# Substitutions in a minibinder for ribonuclease P protein component

The target is the ribonuclease P protein component of an Armatimonadota bacterium.

Target sequence: MLPRKERLTDSEEFGQVFRRGRGVGGPLMLLKALKVRDDRVRVGVSVSRKLGKAVARNRAKRLLREAARRYVGAIRPGYDVVLVAKEGLASASFQEIVGSLGSLLFQARLLCSRRSPAESSSG

Starting binder: SAEEEAAYATRRYIKIHREYVKLRRSGKTGEAALKEEERVYEQMNKDFKIFEKALEAYLEEQAKKENQ

Here is the predicted structure of the unmutated complex.
């Protein structure tokens, strides 16, 4: 799961990203990103009722957050990111979701290396 | 460069993935349609692996530059 500090959950902040963020889209999702003043990274997930029944929507949310967790360490600092599921995601495999997210992040130029002094192995 | 390779692999993956999703959502169930969907699915899996490796190489290259 995506760590708490990297979850975008506040409705107003979520709405700002959705309204003002720059977007790139693919068949499974729309990615919106908004530069913020601090250097943190947060990811929010939106799944509408159009995607399907509650079980399908909950699966979509879970898989999107898990995919986001795999990339969050490589997302450029200082961005709030919102992932908006499209109907095609309902039947998508996790591999498809990971590939779609990674490709959109790359297209949005949000993937970069991060220096990790906390490569915790040294502690 | 690793960035150029990642850009190419990303575009290829997005293109084939979009085609696969279109076929899957079309609702077509004829034998020819299902064979086409399978062919596209297999190509998408190949392109995903290429994309995944290219992206890893890109990120590793950036990490080395940041450590210098």
């Amino acid at each position: 799961m995506l760590p708490r500090k990297e979850r975008l959950t506040d409705s107003e902040e979520f709405g700002q990203v959705f309204r003002r963020g720059r977007g790139v889209g693919g068949p499974l999702m729309l990615l919106k990103a908004l530069k913020v003043r601090d250097d943190r990274v947060r990811v929010g997930v939106s799944v509408s009722r159009k995607l399907g029944k509650a079980v399908a929507r909950n699966r979509a949310k879970r898989l999107l957050r898990e995919a986001a967790r795999r990339y969050v360490g490589a997302i450029r600092p200082g961005y709030d990111v919102v992932l908006v599921a499209k109907e095609g995601l309902a039947s998508a495999s996790f591999q498809e979701i990971v590939g779609s997210l990674g490709s959109l992040l790359f297209q949005a130029r949000l993937l970069c290396s991060r220096r990790s002094p906390a490569e915790s192995s040294s502690g | 460069s690793a960035e150029e390779e990642a850009a190419y692999a990303t575009r290829r993956y997005i293109k084939i993935h979009r085609e696969y999703v279109k076929l899957r959502r079309s609702g077509k169930t004829g034998e020819a349609a299902l064979k086409e969907e399978e062919r596209v699915y297999e190509q998408m899996n190949k392109d995903f692996k290429i994309f995944e490796k290219a992206l890893e190489a890109y990120l590793e290259e950036q990490a080395k530059k940041e450590n210098q």

None of these binders has been made or tested, so all structures and binding effects are predictions.

## N67→Y

Binder N67, at the end of helix 2, has no lasting contact with the target. Predicted binding after N67→Y is weaker, so the starting design remains the baseline. The tyrosine only grazes target S116 and P117, and binder F51 loses contact with target G99. Neither clearly explains the drop.

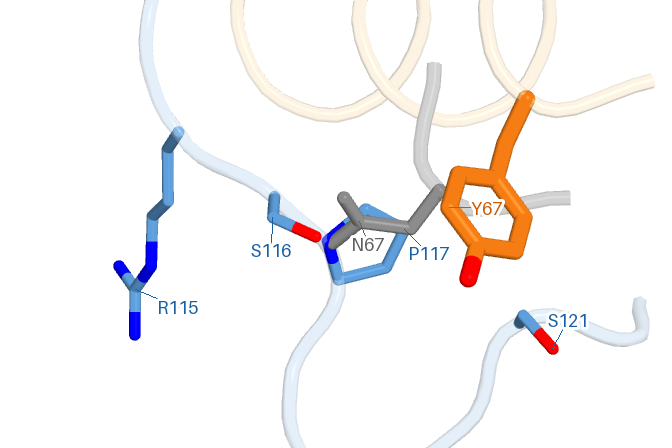
N67→Y near target R115, S116, P117 and S121, with the old side chain gray, the new one orange and the target blue. These views use one predicted model apiece and draw its polar contacts as dashes; the text counts only contacts that most of the models share.

## A6→P and M44→K

Binder A6, in helix 1, rests against target F106, and M44, in helix 2, against target E96. Judged against the baseline, this mutant's predicted hold is far looser, and it cannot be placed reliably on the target. Proline may distort helix 1, but either substitution could be responsible.

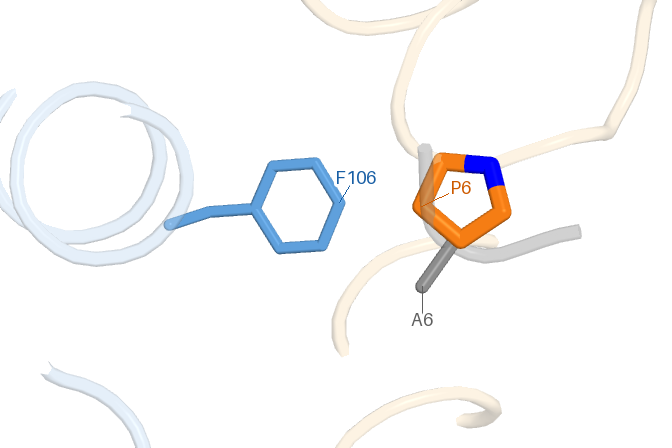
A6→P beside target F106.

## R24→K and L59→E

Binder R24, in helix 1, hydrogen-bonds to target G88 and S91 and forms a salt bridge with E96. Binder L59, in helix 2, touches target A74. The paired change is predicted to hurt binding badly, leaving the pose uncertain. Lysine may not reproduce arginine's hydrogen bonds, and glutamate brings charge to a nonpolar contact; their effects cannot be separated.

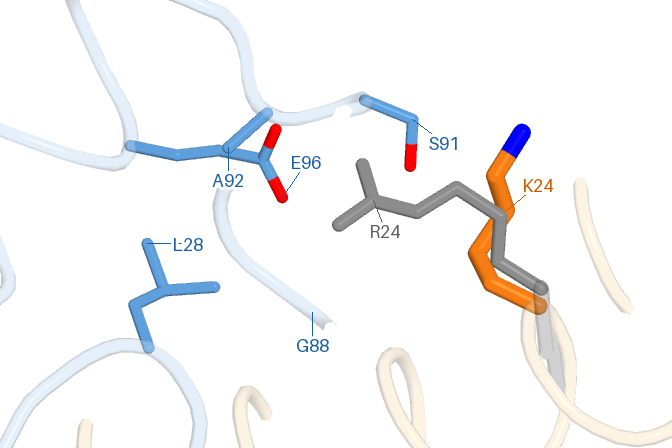
R24→K, overlaid on the baseline pose, with target L28, G88, S91, A92 and E96.

## Y13→H

Binder Y13, in helix 1, lies over target G99. Introducing Y13→H lowers predicted affinity. Histidine still touches G99 and adds a hydrogen bond to target S103, while binder F51 loses G99. Glycine leaves an open patch on the target helix, which the larger tyrosine ring probably covers better.

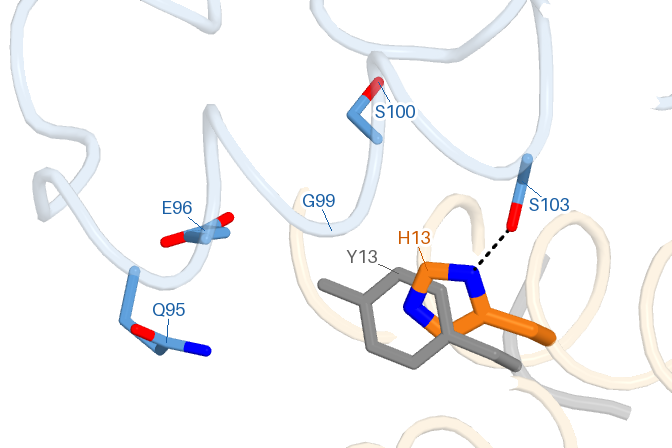
Y13→H with target Q95, E96, G99, S100 and S103.

## A6→I

Binder A6 sits against the ring of target F106. A6→I is a large predicted loss for binding, and no dependable pose emerges. The site probably has too little room for a branched side chain, even a hydrophobic one.

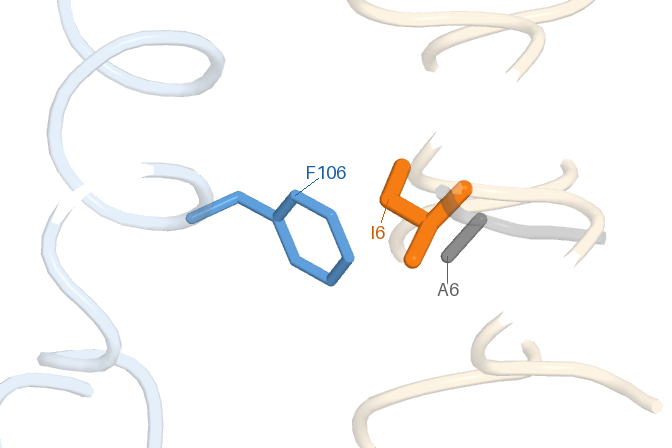
A6→I beside target F106.

## Q62→N

Binder Q62, late in helix 2, touches C112 in a target loop. Predicted binding after Q62→N is stronger, and this mutant becomes the baseline. Asparagine keeps the contact and hydrogen-bonds to the C112 backbone. Binder E56 gains a salt bridge to target R114, L59 also reaches R114, and E66 hydrogen-bonds to target S113. The shorter amide seems to help the loop settle along helix 2.

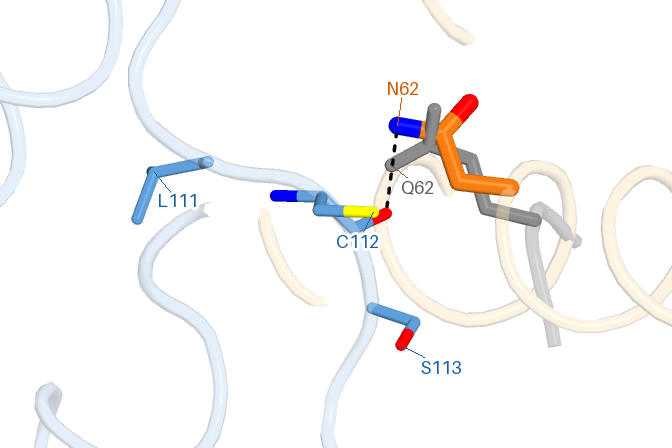
Q62→N with target L111, C112 and S113.

## R24→M and L59→A

Binder R24 bonds to target G88, S91 and E96, while L59 now touches target A74, L111, S113 and R114. Against the baseline, this mutant's modelled hold is looser.

M24 makes no lasting contact. A59 meets target L111 and C112 and forms a backbone hydrogen bond with S113. Helix 2 gains contacts, including a salt bridge from binder E52 to target R70, but binder I14 loses target S103 and Q107, and H17 loses target L28. The gains apparently do not cover the losses, though neither substitution is isolated.

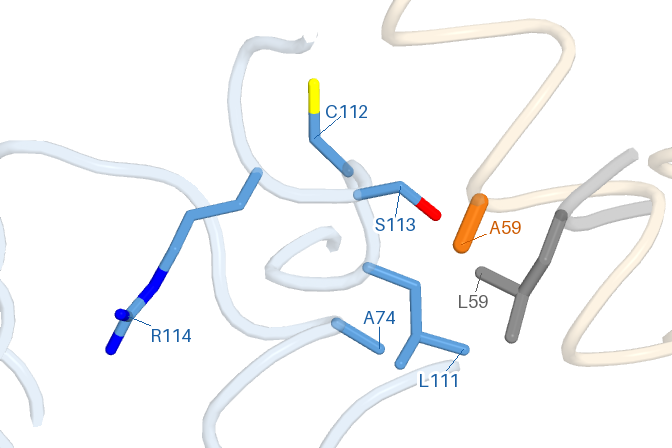
L59→A with target A74 and L111 through R114.

## I14→V

Binder I14, in helix 1, presses against target S103 and Q107. The I14→V change is predicted to help binding and joins the baseline. Valine only brushes those residues. Removing a carbon may relieve crowding, although no new contact explains the gain.

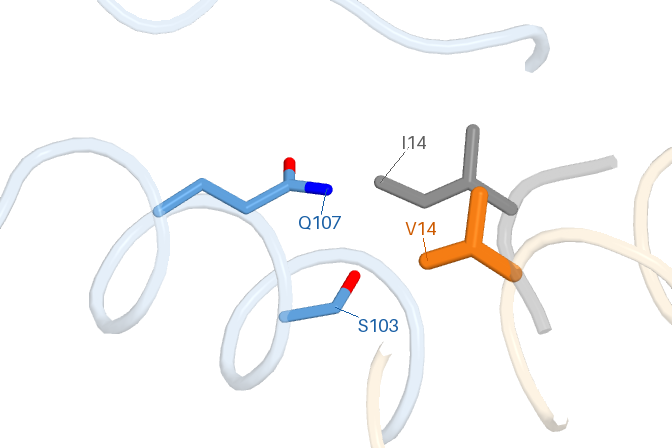
I14→V with target S103 and Q107.

## Y20→F and L59→F

Binder Y20, in helix 1, lies against target E96, and L59 against target A74. Introducing both substitutions sharply lowers predicted affinity. F20 keeps its contact, F59 reaches target A74, L111, S116 and P117, and binder M44 loses E96. The bulkier residue at 59 may displace the target loop, but this mutant alone cannot assign the cause.

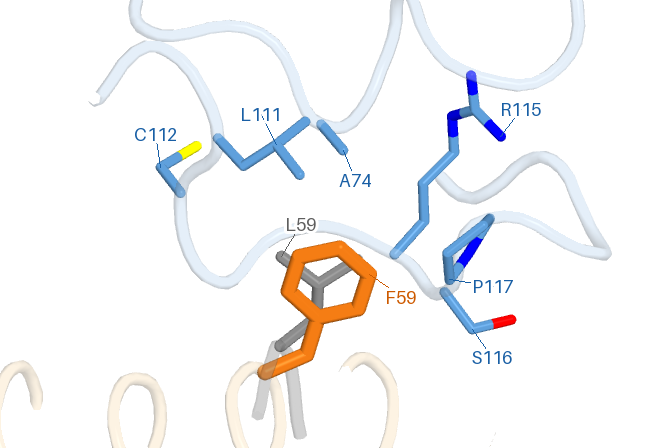
L59→F with target A74, L111, C112 and R115 through P117.

## Y20→F and N67→R

Binder Y20 touches target E96, and N67 has no stable partner. The pair is a predicted gain for binding, and both substitutions enter the baseline. F20 stays against E96, R67 finds no lasting contact, and binder F51 loses target G99. The contacts explain neither the gain nor which substitution supplies it. Phenylalanine is tolerated at 20 here, which points toward L59→F as the previous mutant's problem.

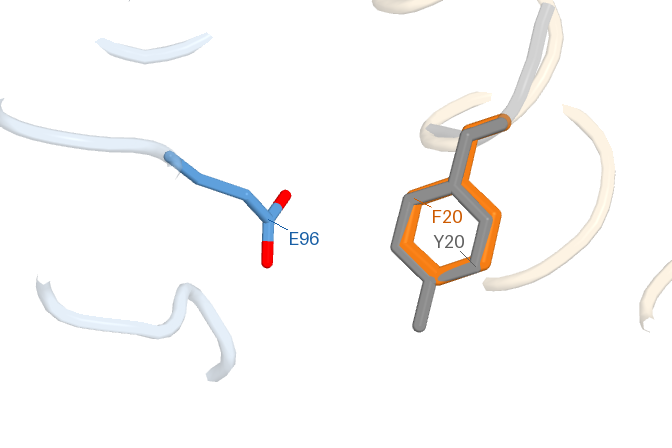
Y20→F beside target E96.

## Y13→E

Binder Y13 covers target G99. Predicted binding after Y13→E is much weaker, with no trustworthy placement on the target. Glutamate removes the ring and puts a negative charge near target E96, both plausible costs.

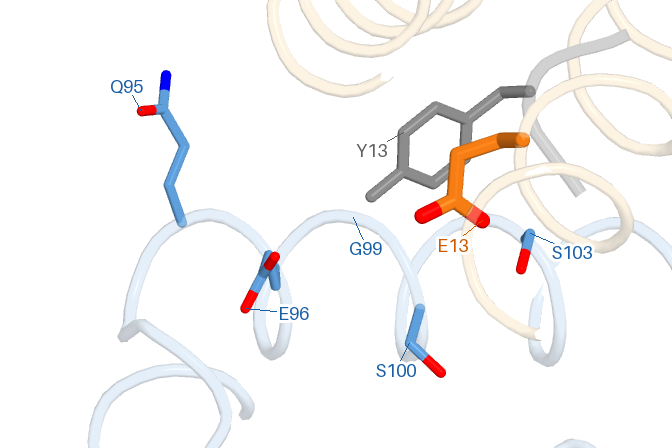
Y13→E with target Q95, E96, G99, S100 and S103.

## N45→Q

Binder N45, in helix 2, hydrogen-bonds to target Q95. This mutant's predicted hold is neither clearly firmer nor looser, and the baseline keeps N45. Glutamine preserves the bond, suggesting that either amide length fits.

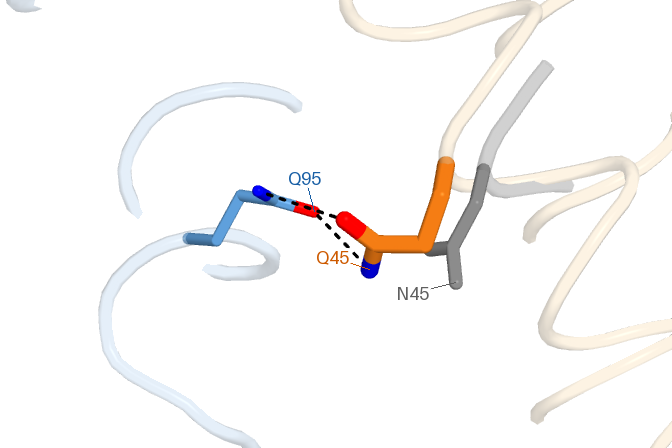
N45→Q beside target Q95.

## N45→D

The amide of binder N45 pairs with target Q95. The N45→D change hurts predicted binding, although the hydrogen bond survives. Since glutamine is tolerated, the likely cost is the negative charge, perhaps because target E96 is nearby.

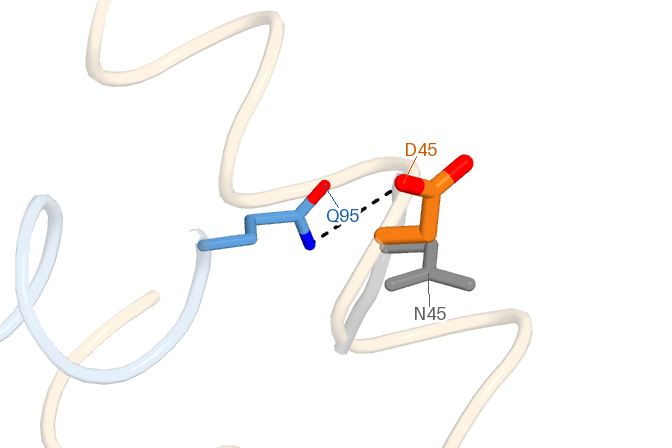
N45→D beside target Q95.

## Y13→M and E66→Y

Binder Y13 rests on target G99, and E66, near the end of helix 2, hydrogen-bonds to target S113. Introducing these substitutions greatly lowers predicted affinity. M13 only skims target G99 and S103, and Y66 scarcely reaches target C112. Binder F51 regains G99, but N45 loses its bond to target Q95 and E56 its salt bridge to target R114. Either substitution could contribute.

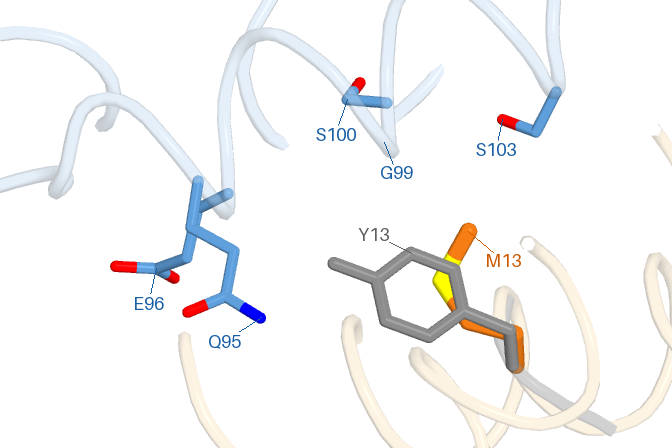
Y13→M with target Q95, E96, G99, S100 and S103.

## E66→H

Binder E66 hydrogen-bonds to S113 in the target loop. E66→H is a predicted loss for binding. Histidine touches S113 without that bond. Binder E56 and L59 both lose target R114, and binder E3 loses its salt bridge to target R109. Glutamate probably helps hold this arginine-rich stretch in place.

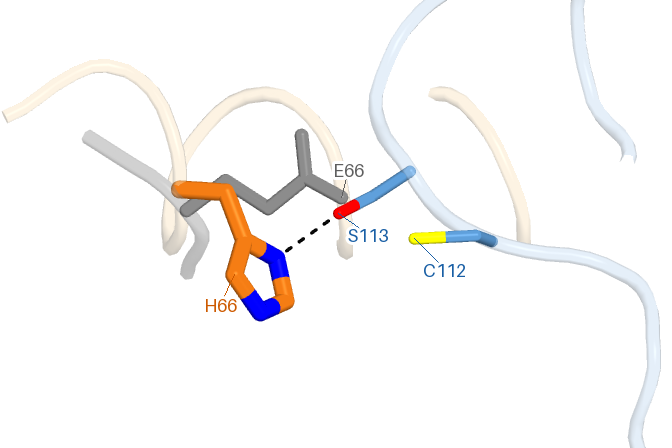
E66→H with target C112 and S113.

## R24→M

Binder R24 hydrogen-bonds to target S91, including its backbone, and forms a salt bridge with target E96. Computed binding after R24→M is far weaker, and the pose becomes unreliable. Methionine offers neither the charge nor the hydrogen-bond donors, so those interactions likely anchor helix 1. The same substitution costs less alongside L59→A on an earlier baseline, perhaps because helix 2 gains contacts there.

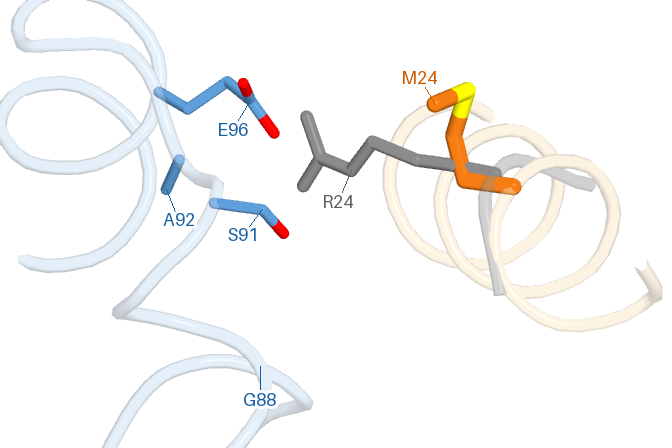
R24→M, overlaid on the baseline pose, with target G88, S91, A92 and E96.

## R18→I

Binder R18, in helix 1, leans on P27 in a target loop. Compared with the baseline, the mutant's predicted hold is about equal, and R18 stays. Isoleucine also touches P27, suggesting that this contact needs only a hydrocarbon surface.

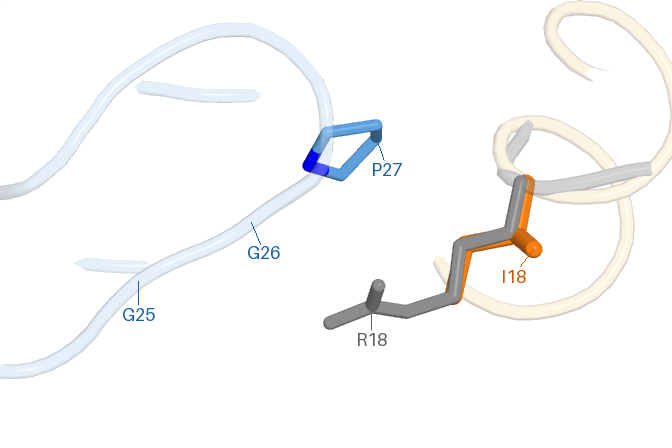
R18→I with target G25, G26 and P27.

## V14→T and A63→S

Binder V14 lightly touches target S103 and Q107, and A63, in helix 2, grazes target S113. Together the changes are predicted to hurt binding. Both contacts stay slight, and binder F51 regains target G99. Neither added hydroxyl finds a hydrogen bond to the target, and both residues favor helices less than those they replace, so either may be costly.

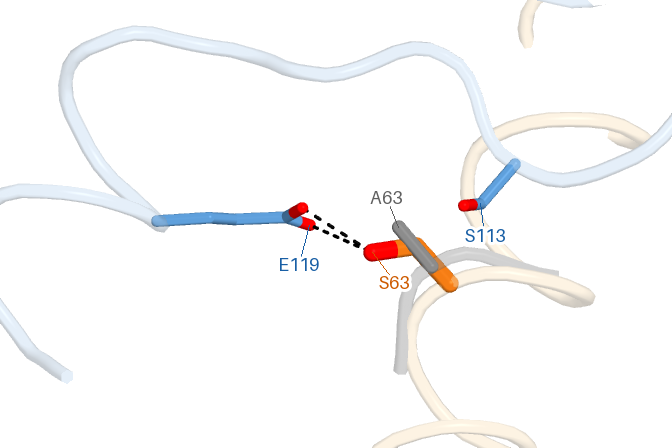
A63→S with target S113 and E119.

## Y13→P and F48→W

Binder Y13 lies over target G99, and F48, in helix 2, contacts target Q95 and G99. Introducing the pair lowers predicted affinity by a wide margin. P13 has no lasting contact, while W48 touches target G99, S100 and S103. Binder H17 gains target P27 and R25 a salt bridge to target E87, but T10 loses target S103 and F106, and N45 its bond to target Q95. Proline may bend helix 1, though tryptophan's bulk could also matter.

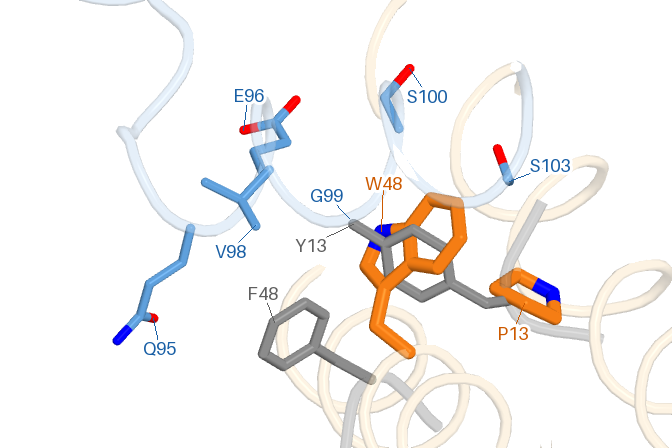
F48→W and Y13→P with target Q95, E96, V98, G99, S100 and S103.

## The resulting design

The best design carries I14→V, Y20→F, Q62→N and N67→R. It is predicted to bind much more strongly than the starting design, with a confidently modelled interface.

Final binder: SAEEEAAYATRRYVKIHREFVKLRRSGKTGEAALKEEERVYEQMNKDFKIFEKALEAYLEENAKKERQ

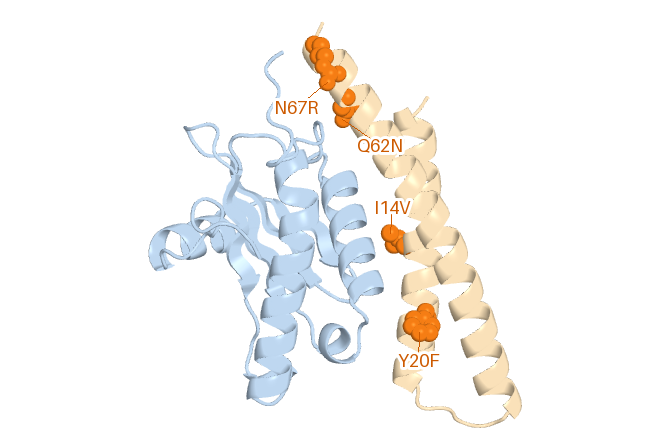
The final complex, with the target pale blue, the binder pale orange and the substituted side chains as orange spheres.

## What the predictions favor

The predictions favor two helices that cover the target helix from Q95 to Q107, with polar anchors at either end. Binder Y13 and F48 lie over target G99, and every mutant replacing Y13 fares worse. Target F106 is surrounded by binder A6, A7, T10, L55 and Y58. Small alanine is favored at binder position 6, and valine over isoleucine at 14.

At one end, arginine is favored at binder position 24, where it bonds to target S91 and E96. Nearby, binder H17 hydrogen-bonds to E96 and F20 rests against it. Position 45 suits a neutral amide facing target Q95, while 18 accepts arginine or isoleucine.

At the other end, the target loop from C112 to R114 is best met by a short amide at binder position 62 and glutamate at 66, supported by E56 and L59. Leucine is the safest choice at 59, though its replacements appear only in paired mutants.

The predictions argue against bulk at binder position 6, negative charge at 13 or 45, and removing the polar anchors at 24 or 66. Both mutants with proline in helix 1 also fare badly, although each carries another substitution. An added hydrogen bond or extra contact does not by itself mean stronger predicted binding.